Scientist: The target is a type II toxin-antitoxin system HicB family antitoxin from Gammaproteobacteria: MNSNILKHKGQVGSIEHDLDRGLLYGKLLFINDLVTYEAENLRALEQEFRVSVDEYLADCAAMGIEPNKPFKGSFNIRIGRELHKKLALKAAGEGLGLNEAVQLAVERFVVGEERY

The starting nanobody, numbered sequentially, is: DVQLVESGGGLVQPGGSLRLSCAASGFTSSLYNMGWFRQAPGKEREFIGAINLKYGRVYYAISERGRFTISRDNSKNTLYLQMNSLRPEDTAVYYCAASTRPSGISNNPEFYDYWGQGTLVTVSS

All structures and outcomes here come from computation, not from an assay.

The first design changes binder Tyr55 to Gly and Arg57 to Ile in CDR2. Tyr55 rests on target Leu23, Glu38 and Glu40, while Arg57 pairs with target Asp18 and hydrogen-bonds to Tyr25. Does this make a weaker binder?

Colleague: Yes, it is predicted to be weaker. No reliable pose emerges, so blaming the lost ring or salt bridge is conjecture.

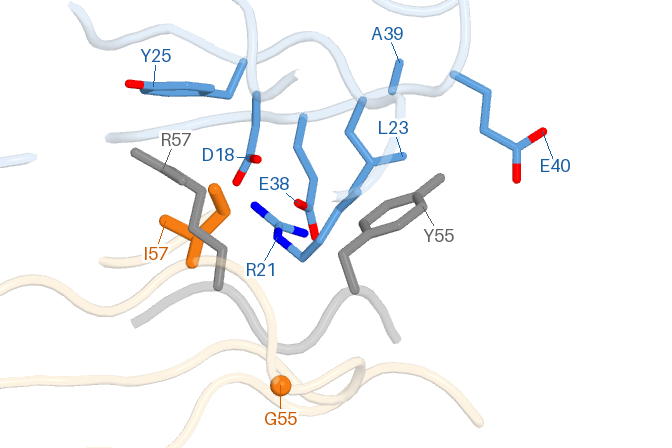
Tyr55 to Gly and Arg57 to Ile near target Asp18, Leu23 and Glu38, with old side chains gray, new ones orange and target residues blue. Here and below, any dashes link polar atoms that lie close in one sampled model; the description keeps to bonds found in a majority of the models.

Scientist: Binder Ser103, in CDR3, hydrogen-bonds to target Glu55. With Ser103 to Lys and Arg57 to Trp, would binding get stronger?

Colleague: No, it is expected to weaken instead. The pose is too uncertain to say why.

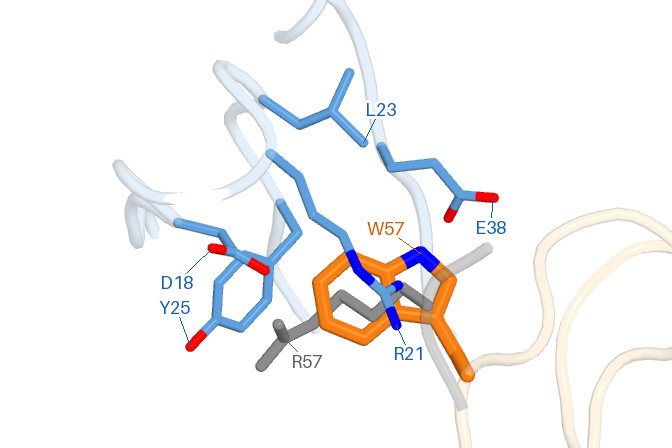
Arg57 to Trp near target Asp18, Arg21 and Tyr25.

Scientist: Binder Asn52 lies against target Glu38. Is it true that a design with Asn52 to Arg and Arg57 to Ile binds more poorly?

Colleague: No, it is predicted to bind more strongly and becomes the working design. Arg52 adds hydrogen bonds to target Thr36, and Ile57 lies on target Leu23, Tyr25 and Glu38. Arginine's reach and charge may suit this acidic strand, though neither substitution is tested alone.

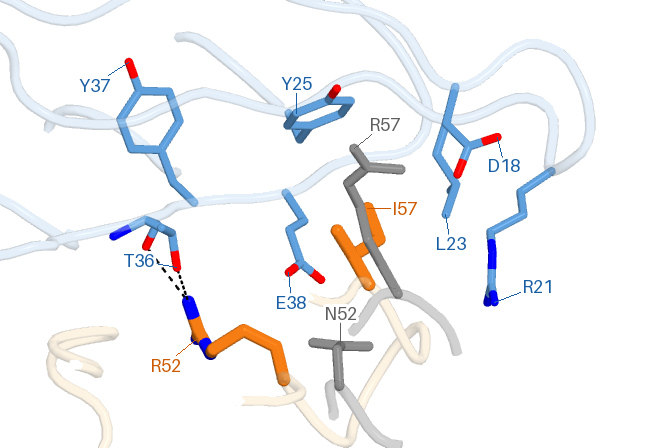
Asn52 to Arg and Arg57 to Ile near target Tyr25, Thr36 and Glu38.

Scientist: Binder Ile105 now touches target Asp33, Val35 and Tyr56, and binder Asn107 hydrogen-bonds to the target backbone at Asn32 and Leu34. Which direction does binding move with Ile105 to Val and Asn107 to Ile?

Colleague: Nowhere; predicted binding stays about flat, so neither is kept. Val105 meets target Leu34, and the Ile107 backbone bonds to target Asp33. Gains and losses plausibly cancel.

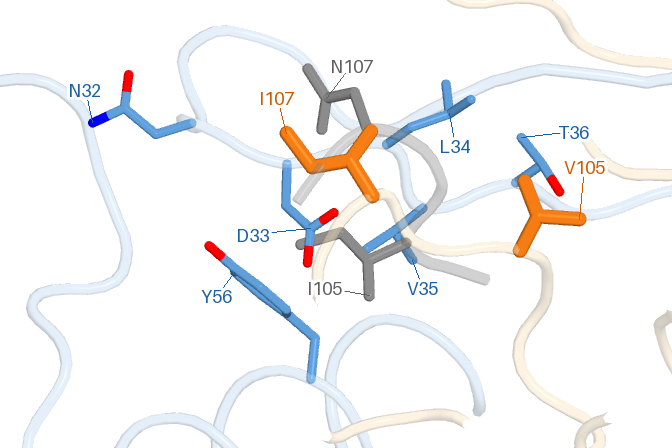
Ile105 to Val and Asn107 to Ile near target Asp33, Leu34 and Val35.

Scientist: Binder Gly56 bonds through its backbone to target Arg21, while binder Tyr59 touches target Tyr25 and Thr36 and hydrogen-bonds to Glu38. What do Gly56 to Ala and Tyr59 to Arg do to affinity?

Colleague: They lower predicted affinity sharply, leaving no trustworthy pose. The loop may need glycine's flexibility, tyrosine's ring, or both.

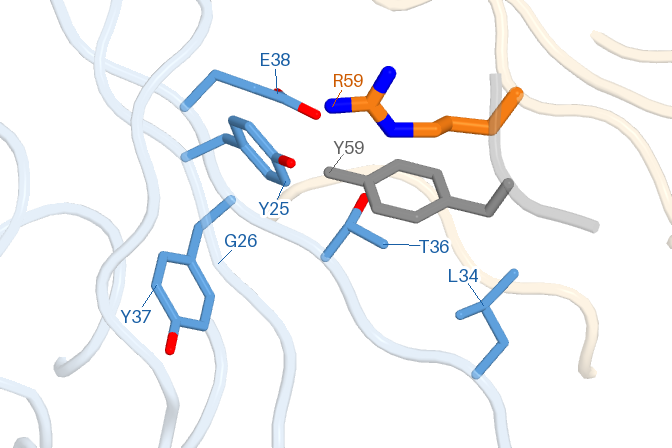
Tyr59 to Arg near target Tyr25, Thr36 and Glu38.

Scientist: Binder Tyr55 still covers target Leu23, Glu38 and Glu40, and Asn107 holds the target's Leu34 loop. True or false: Tyr55 to Phe with Asn107 to Ser would favor binding.

Colleague: False; the prediction disfavors it. Phe55 keeps the ring's contacts, but Ser107 retains only a bond to target Leu34, and binder Arg52 loses its bonds to target Thr36. That thinner network may be the cost.

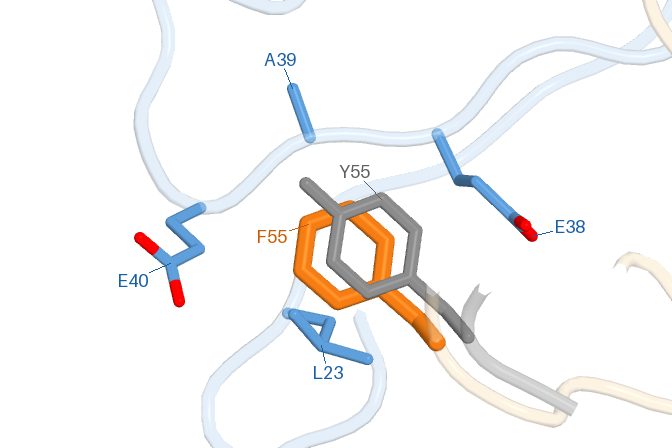
Tyr55 to Phe near target Leu23, Glu38 and Glu40.

Scientist: Binder Ile57 sits on target Leu23, Tyr25 and Glu38, Ile105 by target Val35, and Ser106 pairs backbones with target Leu34. Do Ile57 to Arg, Ile105 to Phe and Ser106 to Trp make a weaker binder?

Colleague: No, modelled binding is essentially unchanged, and the working design stays. Arg57 regains target Asp18 and Trp106 reaches target Thr36, while Phe105 loses target Val35, perhaps an even trade.

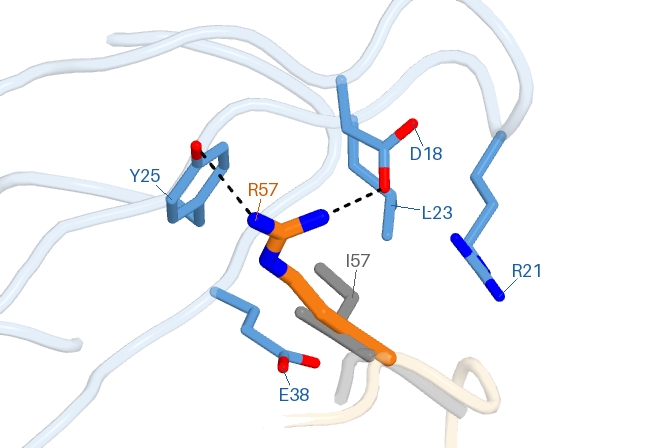
Ile57 to Arg near target Asp18, Arg21 and Tyr25.

Scientist: Binder Glu110 touches target Ile65, and Phe111 touches target Asp59, Met63 and Ile65. If the binder carried Glu110 to Tyr, Phe111 to Met and again Ile57 to Arg, would binding get stronger?

Colleague: Yes, it is predicted to, and all three enter the working design. Tyr110 lies on target Asp59 and Met63, Met111 only grazes that helix, and Arg57 pairs with target Asp18. Removing a negative charge beside an acidic helix probably helps, but the credit cannot be divided.

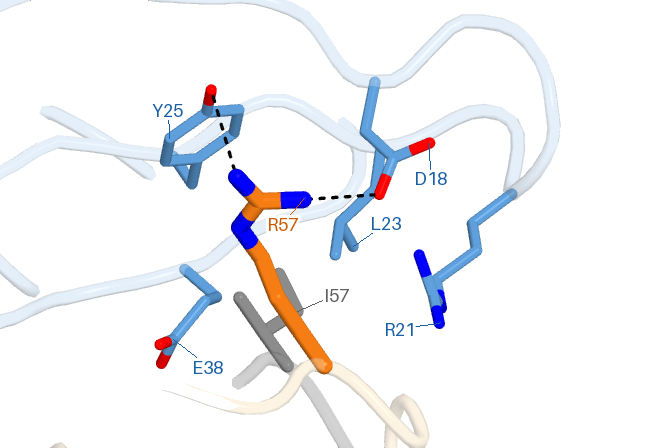
Ile57 to Arg beside target Asp18, Leu23 and Tyr25.

Scientist: Binder Arg52 now forms a salt bridge with target Glu38, and Asn108 touches target Met63. Would you say Arg52 to Tyr with Asn108 to Asp binds more poorly?

Colleague: Yes, far more poorly by prediction. Tyr52 touches target Glu38 without pairing charges, and Asp108 hardly reaches target Met63. Losing a positive charge and adding a negative one likely suits this acidic surface badly.

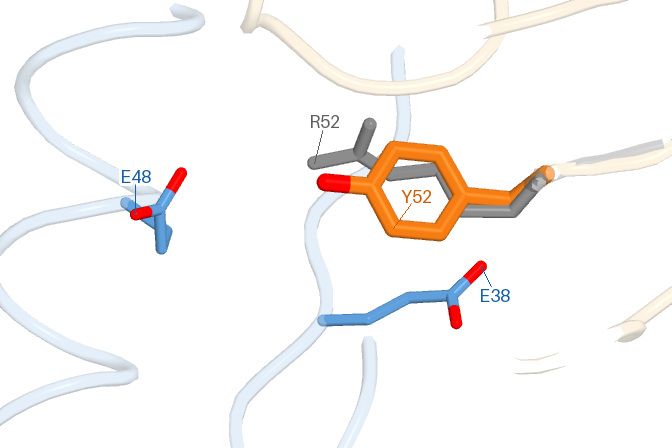
Arg52 to Tyr with target Glu38 and Glu48.

Scientist: Binder Tyr55 leans on target Leu23 and Glu38, and Tyr110 on target Asp59 and Met63. Which way does binding move with Tyr55 to Arg and Tyr110 to Ser?

Colleague: Steeply downward, as computed. Arg55 gains a salt bridge to target Glu40, but binder Arg52 loses its own, and Ser110 scarcely meets the helix. The new charge pair apparently cannot replace two rings.

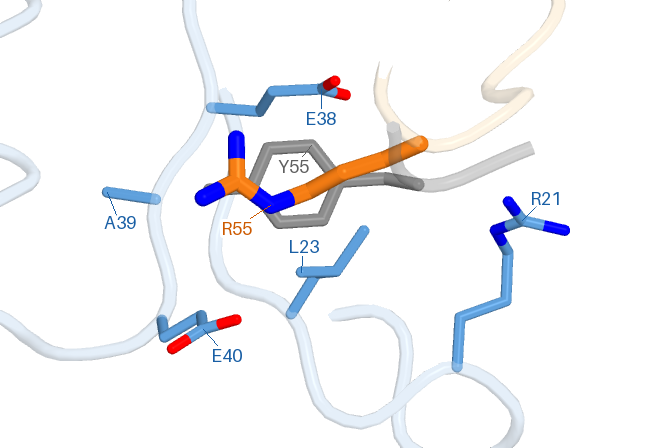
Tyr55 to Arg near target Leu23, Glu38 and Glu40.

Scientist: Binder Gly56 bonds to target Arg21, and Ser103 to target Glu55. What do Gly56 to Ala and Ser103 to Trp do to affinity?

Colleague: They greatly lower predicted affinity. Ala56 keeps its bond and Trp103 spreads over target Val35, Ser52, Glu55 and Tyr56, yet binder Arg52 loses its salt bridge and Ile105 its backbone pairing with target Thr36. Added bulk at either position may unseat the loops.

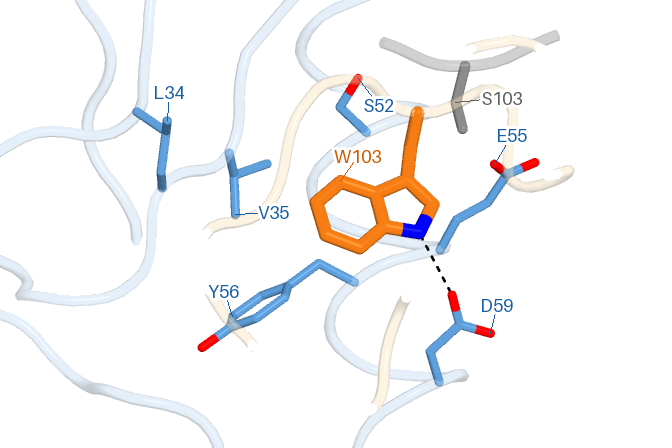
Ser103 to Trp near target Val35, Glu55 and Tyr56.

Scientist: Binder Asn107 hydrogen-bonds to the backbone of target Leu34, and Asn108 touches target Met63. True or false: Asn107 to Asp with Asn108 to Glu would favor binding.

Colleague: False; predicted binding is much worse, with no dependable pose. Repulsion is a reasonable guess, since two new acids would face a surface that includes target Asp33.

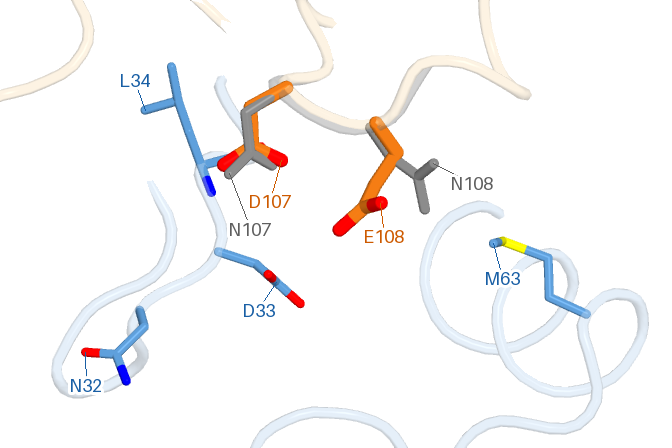
Asn107 to Asp and Asn108 to Glu, laid onto the earlier design's pose, near target Asp33, Leu34 and Met63.

Scientist: Do Arg52 to Asn and Asn107 to Arg, replacing the partners of target Glu38 and Leu34, make a weaker binder?

Colleague: Yes, a far weaker one in the prediction. Asn52 offers target Glu38 a hydrogen bond in place of a salt bridge, Arg107 loses the backbone pairing with target Leu34, and binder Asn108 and Tyr110 leave target Met63. Positive charge seems useful only where it fits.

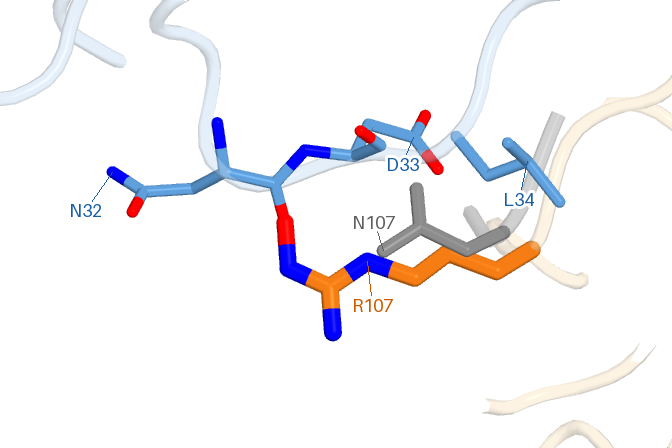
Asn107 to Arg near target Asn32, Asp33 and Leu34.

Scientist: Binder Met111 only brushes target Glu55 and Asp59. With Met111 to Tyr, plus Asn107 to Ser at target Leu34, would binding get stronger?

Colleague: Yes, it is expected to, and both join the working design. Ser107 keeps both hydrogen bonds to target Leu34, Tyr111 remains peripheral, and binder Tyr110 gains target Ala62. These contacts hardly explain the gain, and Ser107 fares worse alongside Phe55 in the earlier design, so context may matter.

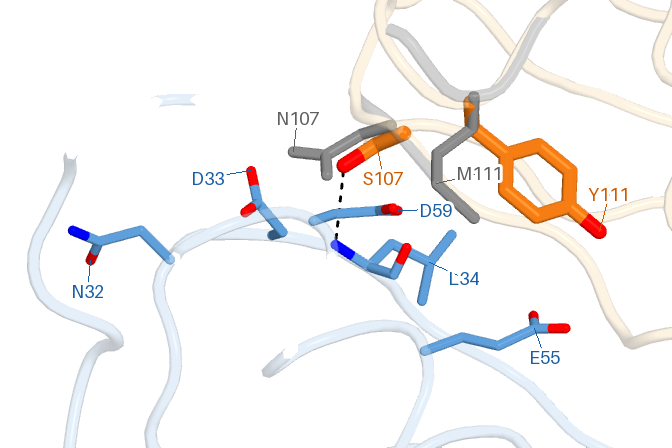
Asn107 to Ser and Met111 to Tyr with target Leu34, Glu55 and Asp59.

Scientist: Binder Tyr55 covers target Leu23 and Glu38, Arg57 pairs with target Asp18, and Tyr110 lies on target Asp59, Ala62 and Met63. Is it true that Tyr55 to Phe, Arg57 to Tyr and Tyr110 to Phe give poorer binding?

Colleague: Yes, as modelled. Both phenylalanines keep their contacts, but Tyr57 trades the salt bridge for a hydrogen bond, and binder Gly56 loses its bond to target Arg21. Those changes or the missing hydroxyls could be responsible.

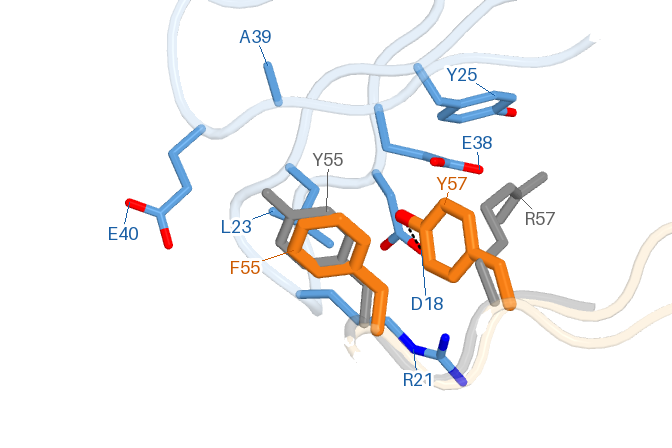
Tyr55 to Phe and Arg57 to Tyr near target Asp18, Arg21 and Leu23.

Scientist: Binder Ser103 hydrogen-bonds to target Glu55, and Ser107 to target Leu34. Which direction does binding move with Ser103 to Lys and Ser107 to Pro?

Colleague: Far downward in the prediction, although Lys103 pairs with target Asp59. Proline has neither a backbone NH nor a hydroxyl, and the loss of both bonds to target Leu34 probably contributes.

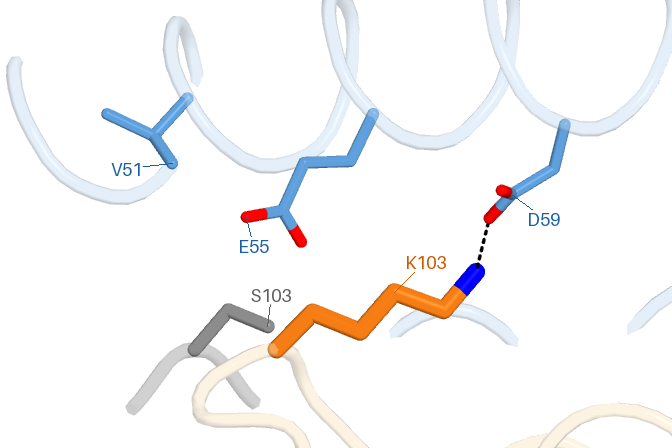
Ser103 to Lys near target Val51, Glu55 and Asp59.

Scientist: The backbones of binder Gly56, Ile105 and Ser107 bond to target Arg21, Thr36 and Leu34, respectively. What do Gly56 to Glu, Ile105 to Trp and Ser107 to Phe do to affinity?

Colleague: They lower computed affinity substantially. Glu56 keeps its bond, but both new rings lie against the target without the hydrogen bonds to its Thr36 and Leu34. Extra surface seems a poor exchange for backbone pairing, and the added acid may also hurt.

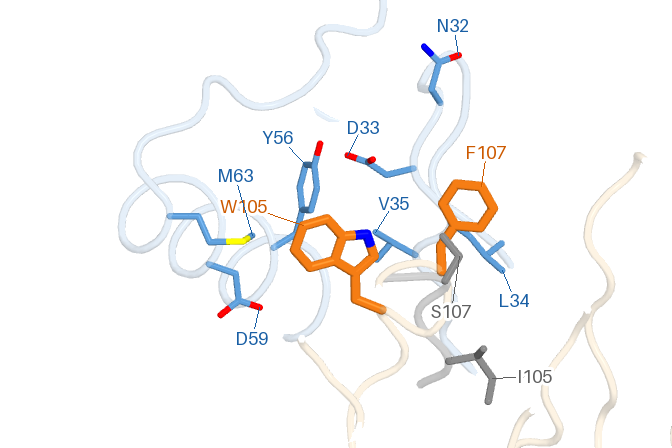
Ile105 to Trp and Ser107 to Phe, with the old binder laid onto the new pose, near target Asp33, Leu34 and Tyr56.

Scientist: Binder Tyr59 touches target Thr36 and hydrogen-bonds to Glu38, while Arg101 bridges target Glu55 and Asp59. True or false: Tyr59 to Asn with Arg101 to Gln would favor binding.

Colleague: False; predicted binding falls steeply. Asn59 reaches only target Thr36, Gln101 merely touches target Glu55, and binder Arg52 switches its salt bridge from target Glu38 to Glu48. Lost reach and lost charge are both plausible causes.

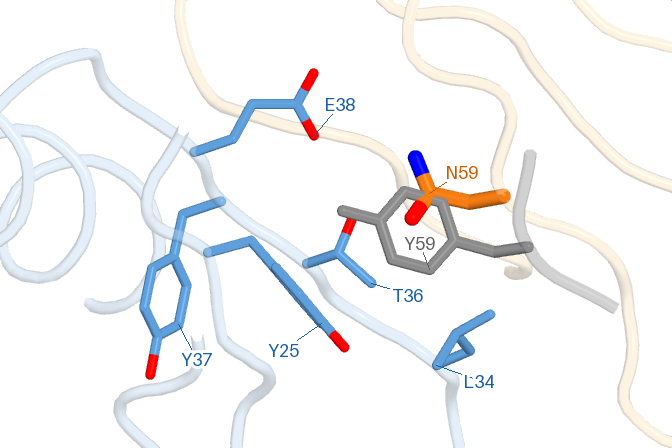
Tyr59 to Asn near target Tyr25, Thr36 and Glu38.

Scientist: Which design ranks best overall?

Colleague: The one carrying Asn52 to Arg, Asn107 to Ser, Glu110 to Tyr and Phe111 to Tyr. It has a confidently modelled interface and is predicted to bind far better than the start: DVQLVESGGGLVQPGGSLRLSCAASGFTSSLYNMGWFRQAPGKEREFIGAIRLKYGRVYYAISERGRFTISRDNSKNTLYLQMNSLRPEDTAVYYCAASTRPSGISSNPYYYDYWGQGTLVTVSS

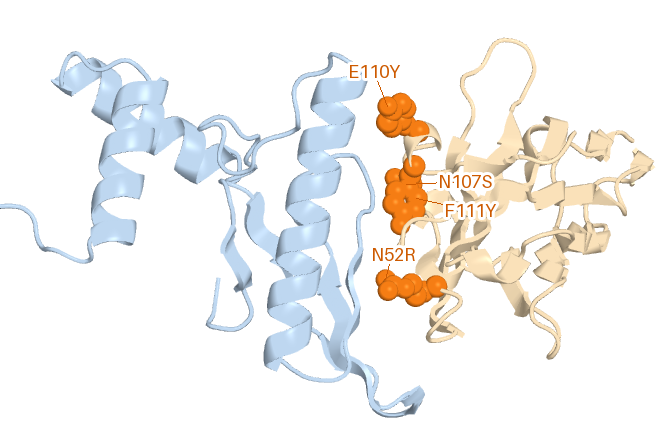
The whole final complex, target pale blue and binder pale orange, with side chains that differ from the start as orange spheres.

Scientist: What does this target want from a binder?

Colleague: The predictions favor arginines facing its acids: binder Arg52 at target Glu38, Arg101 at target Glu55 and Asp59, and Arg57 at target Asp18, although isoleucine can also serve at 57. They favor tyrosines at binder 55 and 59 over the target's strands, and at 110 on its helix. Binder Ile105 and Ser107 pair backbones with target Thr36 and Leu34, while binder positions 56 and 103 do best small.

Because substitutions come in groups, these preferences are inferences. The predictions argue against acids at binder 107 and 108, stripping away the interface rings, and proline or bulk that breaks the backbone pairing, even when new contacts appear.